The target is a ParB/RepB/Spo0J family partition protein from an unclassified Streptomyces, or possibly one domain of it: MVIDGHRRLAAAIAADLDELRINVNDALATTAAAIIESPLIADVHRVDVAPLDQANALQELVSVHGSQGKVAKRLDKTPAWVSQRLALLELTPDLQEKVESGELRVEPARRIGRMTKTEQADAAKKVIEAPRTARQRG

The starting design is a 63-residue minibinder: DSIKFFRVEVRGKSGREYDLLFMINEDSNKASAIDLDTKEVYSAEVRYDPDGGVYIVTFRPVQ

Predicted starting complex, target first:
Amino acid sequence: MVIDGHRRLAAAIAADLDELRINVNDALATTAAAIIESPLIADVHRVDVAPLDQANALQELVSVHGSQGKVAKRLDKTPAWVSQRLALLELTPDLQEKVESGELRVEPARRIGRMTKTEQADAAKKVIEAPRTARQRG
Amino acid sequence: DSIKFFRVEVRGKSGREYDLLFMINEDSNKASAIDLDTKEVYSAEVRYDPDGGVYIVTFRPVQ
Repeated sequence: MVIDGHRRLAAAIAADLDELRINVNDALATTAAAIIESPLIADVHRVDVAPLDQANALQELVSVHGSQGKVAKRLDKTPAWVSQRLALLELTPDLQEKVESGELRVEPARRIGRMTKTEQADAAKKVIEAPRTARQRG
Repeated sequence: DSIKFFRVEVRGKSGREYDLLFMINEDSNKASAIDLDTKEVYSAEVRYDPDGGVYIVTFRPVQ
């Protein structure tokens, strides 16, 4: 089945934006002149994306492409990579809040999200209450 | 993680404003973008310009 609207919308955005230049180093983020060297783009603003927002974005891709495997292929990753990140969405709302606040680190949260809701609470308590040597960053 | 997530606000030639979330694979130079307002998804190719420290992103039609 061919859904024509996606092709036409993709062609429109390509014509409207042409080449997009995204600074990846804040020290090299320069004046509007650096942005204007992509002559078709007037304003570009970059914002960091929180882990749960990353997971929501991946879920949106799964909805569009139809499977985690197709998303993985498009991103040149494995289905396991996608599944691990989507696991944050399976956390209870309380634990998702703790991920956003930093109380529950992202890496253990991905493992906990694959557990049953009952198991999640106990596992998260153990991780949060364990002695911590980590900085609040990273 | 080799996937970088960027939220980008940009104005096109038509004057249309886009609020895009990019997912860029730094190893393969492939990217996807979601328009956060419309939920439309786009494929893109990425080229890294080491002189400027920038990704140069070109959108591709979905097939």

The binder's five strands and their loops meet a broad site. On the target, this includes a helix around Ile13, strands at Leu20–Asn23 and His45–Val47, and a largely helical surface from Asp53 to Arg85. Below, residues belong to the binder unless assigned to the target. All structures and outcomes are computed predictions, not assay results. Each trial mutates the parent sequence, the best design up to that point.

## Trial 1: position 39

The binder is altered by phenylalanine in place of Lys39, and its predicted grip loosens. Both side chains lie against target Glu60, but the ring offers no positive charge, which probably suits this acidic neighbor less well. Arg7 also loses its backbone hydrogen bond to target Val47. Lysine stays.

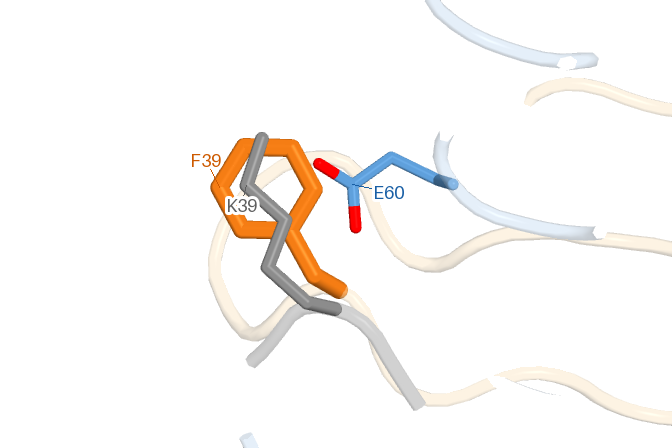
Phenylalanine in place of Lys39 beside target Glu60, with the old side chain gray, the new one orange and the target's residues blue. In every panel, a dashed line is a polar contact in that particular model; the discussion ignores those that don't recur across predictions.

## Trial 2: positions 5 and 22

With histidine in place of Phe5 and valine in place of Phe22, predicted binding deteriorates. In the parent sequence, Phe5 rests on target Val49 and Gln54, and Phe22 on target Leu20 and Ile22. The variant cannot be placed reliably. Lost hydrophobic surface is a plausible cause, although neither mutation is tested alone. Both are discarded.

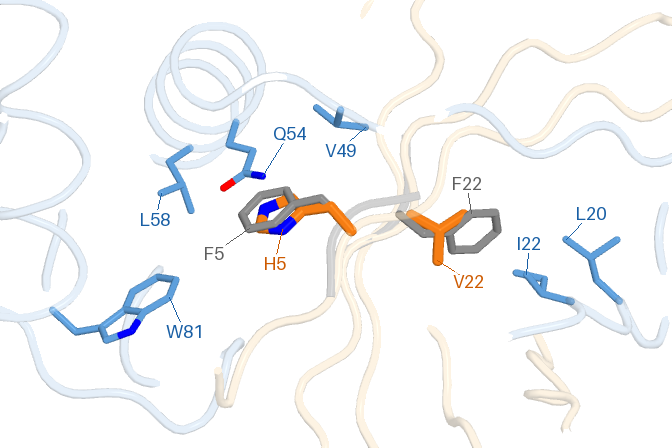
Histidine in place of Phe5 and valine in place of Phe22, overlaid on the parent pose near target Leu20, Ile22, Val49 and Gln54.

## Trial 3: position 10

The binder is changed by threonine in place of Val10, with little net effect on computed binding. Valine touches target Leu17, Leu20 and Val44, whereas the similarly shaped but more polar threonine keeps only target Leu20. Phe59 gains contact with that same leucine, perhaps offsetting losses here and elsewhere. Valine stays.

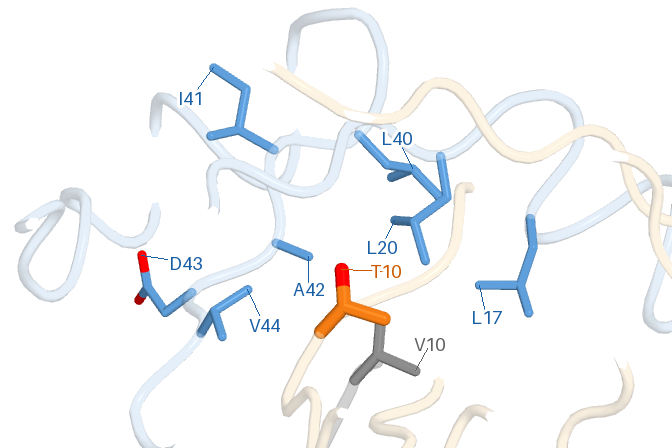
Threonine in place of Val10, near target Leu17, Leu20 and Val44.

## Trial 4: positions 53 and 58

Carrying asparagine in place of Gly53 and histidine in place of Thr58, the binder is expected to attach more firmly. Asn53 preserves the backbone hydrogen bond to target Val24 and adds packing against it. His58 rests on target Glu19, which threonine only grazed. Either addition along this target strand could account for the gain, and both enter the parent sequence.

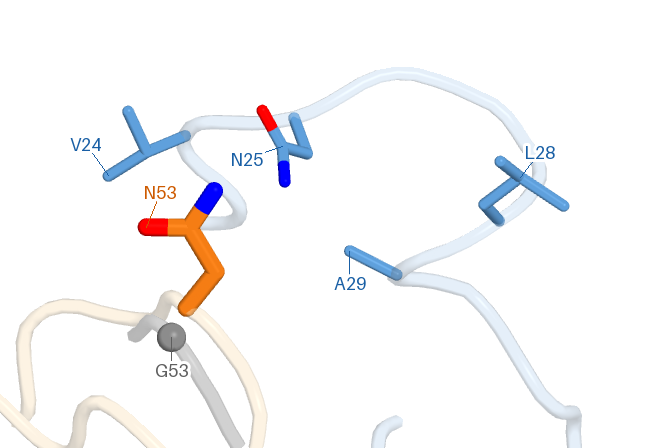
Asparagine in place of Gly53, near target Val24 and Asn25.

## Trial 5: position 9

Arginine in place of Glu9 leaves the modelled grip much as it was. Glutamate lies against target His45 and shares a backbone hydrogen bond with it, while arginine only brushes the area. Arg11 loses a salt bridge to target Asp43, but His58 gains a hydrogen bond to target Glu19 and Val8 meets target Val44, possibly compensating. Glutamate stays.

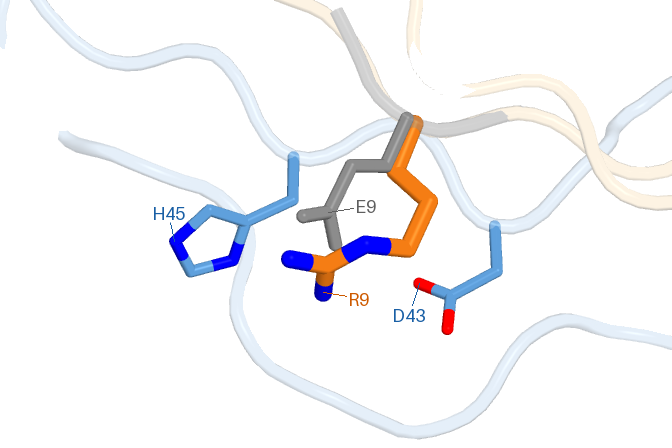
Arginine in place of Glu9, near target Asp43 and His45.

## Trial 6: position 59

With leucine in place of Phe59, predicted binding improves over the parent sequence. The ring touches target Ile13, Ala14, Leu17 and Leu20, and leucine retains only the last, so local contacts do not explain the gain. The smaller side chain may let the binder settle differently: among several shifts, Met23 meets target Ala57 and Ser28 forms a hydrogen bond to target Asp76. Leucine is carried forward.

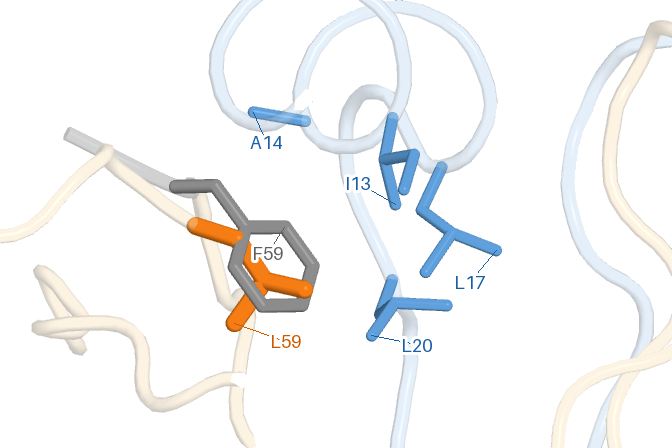
Leucine in place of Phe59, near target Ile13, Ala14, Leu17 and Leu20.

## Trial 7: position 13

The binder is changed by valine in place of Lys13, and no clear effect on predicted binding follows. Lysine's packing and salt bridge with target Asp18 disappear, but the backbone hydrogen bonds to target Asp16 survive. This loop position seems to work mainly through its backbone. Lysine stays.

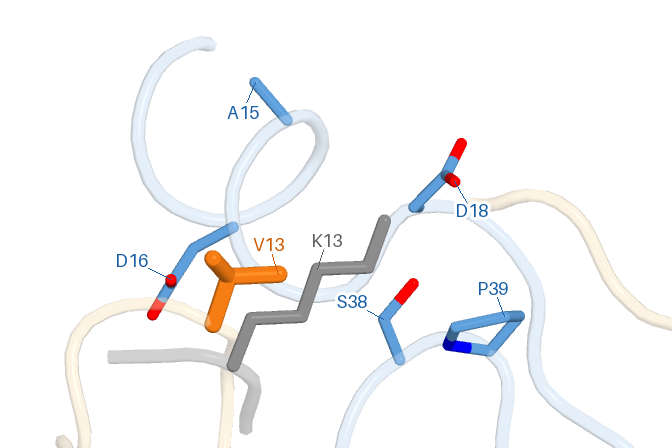
Valine in place of Lys13, near target Asp16 and Asp18.

## Trial 8: position 13

Carrying histidine in place of Lys13, the binder is expected to attach about as firmly as before. The bonds to target Asp16 again persist. Histidine exchanges the salt bridge with target Asp18 for a hydrogen bond to its backbone and reaches target Leu40, while Phe5 and Phe6 lose some packing. Three quite different side chains thus serve about equally, and lysine is retained.

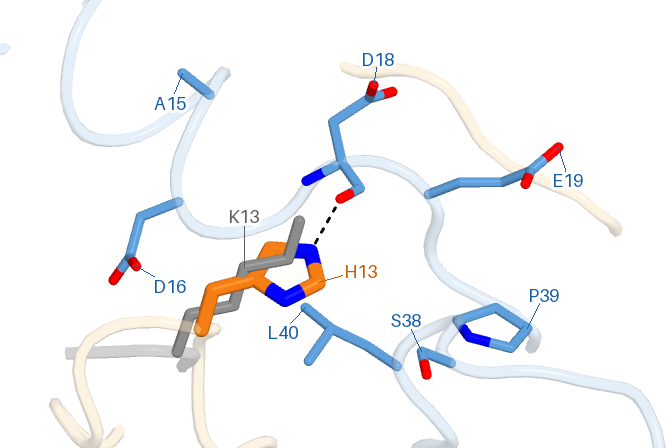
Histidine in place of Lys13, near target Asp16, Asp18 and Leu40.

## Trial 9: positions 14 and 44

The binder is altered by threonine in place of Ser14 and tyrosine in place of Ala44, and its predicted grip loosens greatly. Thr14 keeps serine's hydrogen bonds to target Asp16 and adds packing, while position 44 has no stable target contact before or after. These contacts leave the drop unexplained. Either larger residue might strain the binder's own fold, and neither is kept.

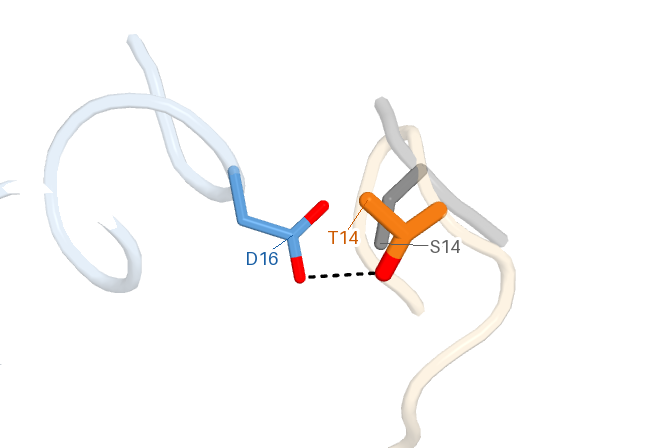
Threonine in place of Ser14, beside target Asp16.

## Trial 10: position 59

With methionine in place of Leu59, computed binding deteriorates. The side chain's contact moves from target Leu20 to target Leu17. Phe6 and Phe22 both lose touch with target Ile22, although other contacts form nearby. Compact, branched leucine may fit better than either a flexible chain or the original ring, and it stays.

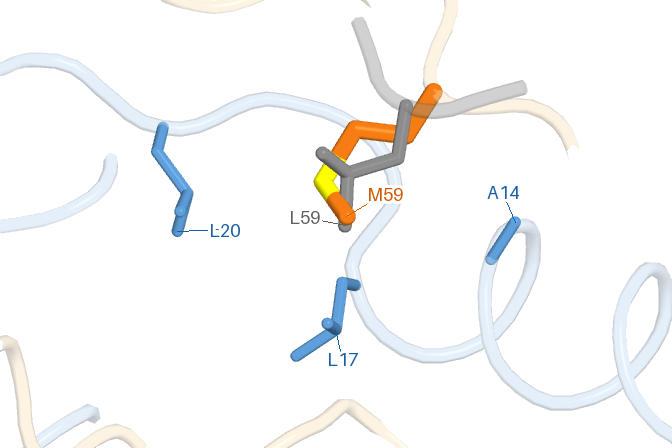
Methionine in place of Leu59, near target Ala14, Leu17 and Leu20.

## Trial 11: position 3

The binder is changed by tryptophan in place of Ile3, and severe impairment of binding is predicted. Isoleucine sits against target Lys77 and Trp81. The indole ring may be too large for that space, but the variant yields no dependable bound structure in which to check. Isoleucine stays.

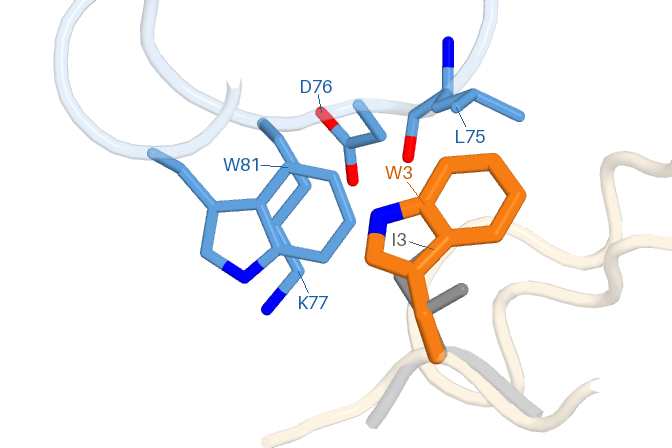
Tryptophan in place of Ile3, overlaid on the parent pose near target Lys77 and Trp81.

## Trial 12: position 1

Carrying serine in place of Asp1, the binder is expected to attach far less firmly. Aspartate forms salt bridges with target Lys77 and Arg85 and a hydrogen bond with target Trp81. The variant's placement is uncertain, but neutral serine cannot form salt bridges, which suggests that the charge matters. Aspartate stays.

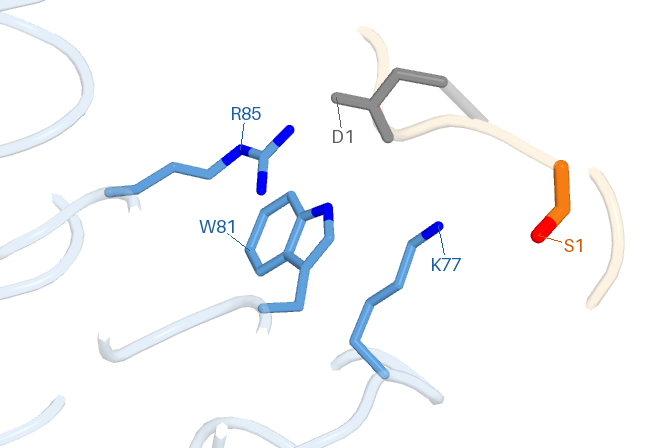
Serine in place of Asp1, overlaid on the parent pose near target Lys77, Trp81 and Arg85.

## Trial 13: position 52

Tyrosine in place of Gly52 leaves the modelled grip essentially unchanged. Glycine makes no lasting contact, and even the large ring only skims target Arg21, so this position appears peripheral. Losses elsewhere, including the bridge from Asp1 to target Lys77, carry no evident cost. Glycine stays.

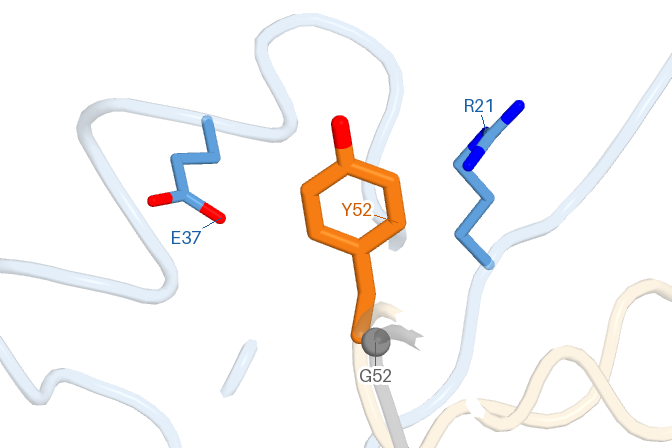
Tyrosine in place of Gly52, near target Arg21 and Glu37.

## Trial 14: position 32

With glutamate in place of Ser32, predicted binding improves. Serine touches only target Leu61. Glutamate keeps that contact, extends along target Arg74 and Leu75, and forms a salt bridge with the arginine and a hydrogen bond with target His65. Its length apparently brings a negative charge to partners that serine cannot reach. It joins the parent sequence.

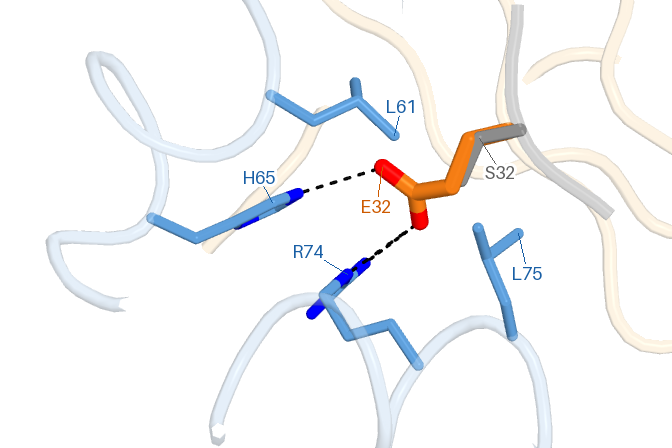
Glutamate in place of Ser32, near target Leu61, His65, Arg74 and Leu75.

## Trial 15: position 28

The binder is changed by alanine in place of Ser28, and computed binding is impaired. Alanine still touches target Asp76 but lacks the hydroxyl that donates a hydrogen bond to it, the likely cause. Salt bridges from Asp1 to target Lys77 and from Asp49 to target Arg21 also vanish. Serine stays.

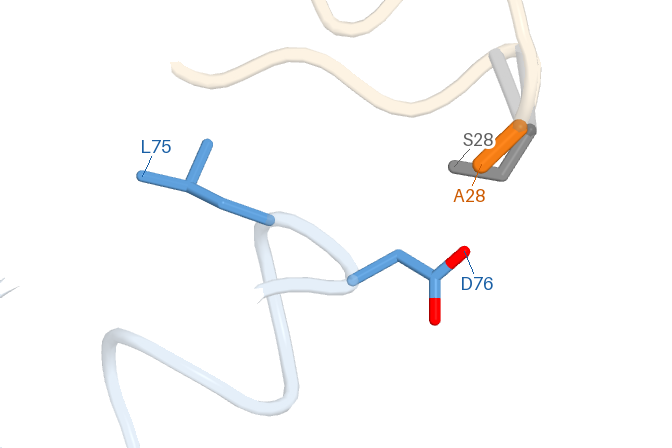
Alanine in place of Ser28, near target Leu75 and Asp76.

## Trial 16: positions 5 and 55

Carrying aspartate in place of Phe5 and glutamate in place of Tyr55, the binder is expected to attach much less firmly. Asp5 still touches target Val49 and forms a hydrogen bond to target Gln54, but loses the ring's contacts with target Leu58 and Trp81. Glu55 gives up tyrosine's packing against target Val24 and its backbone bond to target Ile22. Charges probably suit these nonpolar patches poorly, though the two effects cannot be separated. Both mutations are discarded.

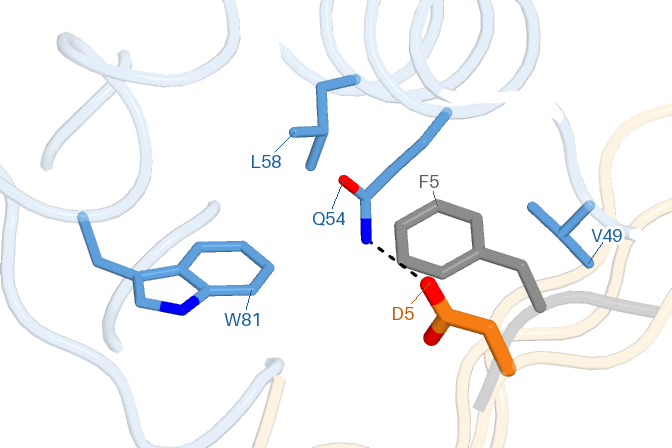
Aspartate in place of Phe5, near target Val49, Gln54, Leu58 and Trp81.

## Trial 17: position 9

The binder, now bearing Leu59 and Glu32, is again altered by arginine in place of Glu9, and its predicted grip stays about the same. The backbone hydrogen bond to target His45 is lost, and arginine scarcely reaches target Asp43. That bond appears dispensable in both backgrounds. Glutamate stays.

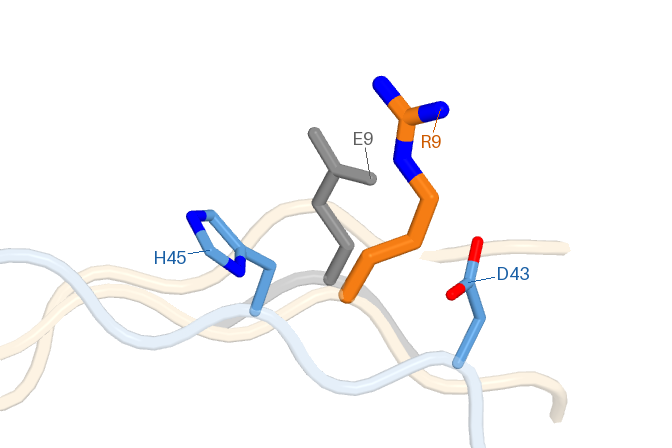
Arginine in place of Glu9, beside target Asp43 and His45.

## What the target wants

The best design carries Glu32, Asn53, His58 and Leu59, and is predicted to bind far better than the start, with a confidently modelled interface.

Its sequence is: DSIKFFRVEVRGKSGREYDLLFMINEDSNKAEAIDLDTKEVYSAEVRYDPDGNVYIVHLRPVQ

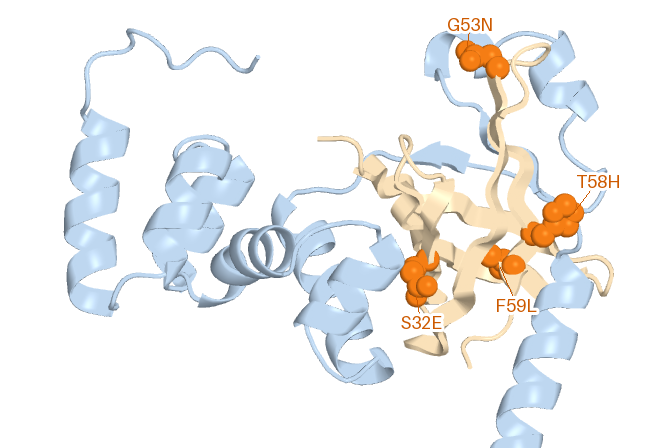
The final complex, with the target pale blue, the binder pale orange and the side chains that differ from the start as orange spheres.

The predictions favor acidic side chains facing the target's basic residues: Asp1 at target Lys77 and Arg85, and Glu32 at target Arg74. Nearby, they favor a hydrogen bond donor, Ser28, for target Asp76. Hydrophobic positions appear to need a suitable size, with isoleucine preferred to tryptophan at 3, and leucine to phenylalanine or methionine at 59. The aromatics Phe5, Phe22 and Tyr55 cover nonpolar patches and seem worth keeping, although the evidence comes from paired mutations.

In the model, positions 53, 55 and 57 pair through the backbone with target Val24, Ile22 and Leu20, and Asn53 and His58 together improve on the original residues along this edge. Positions 9, 10, 13 and 52 tolerate the mutations tried. The predictions disfavor neutralizing Asp1, removing the Ser28 hydroxyl, putting phenylalanine in place of Lys39 opposite target Glu60, combining Thr14 with Tyr44, and exchanging interface aromatics for smaller or charged residues.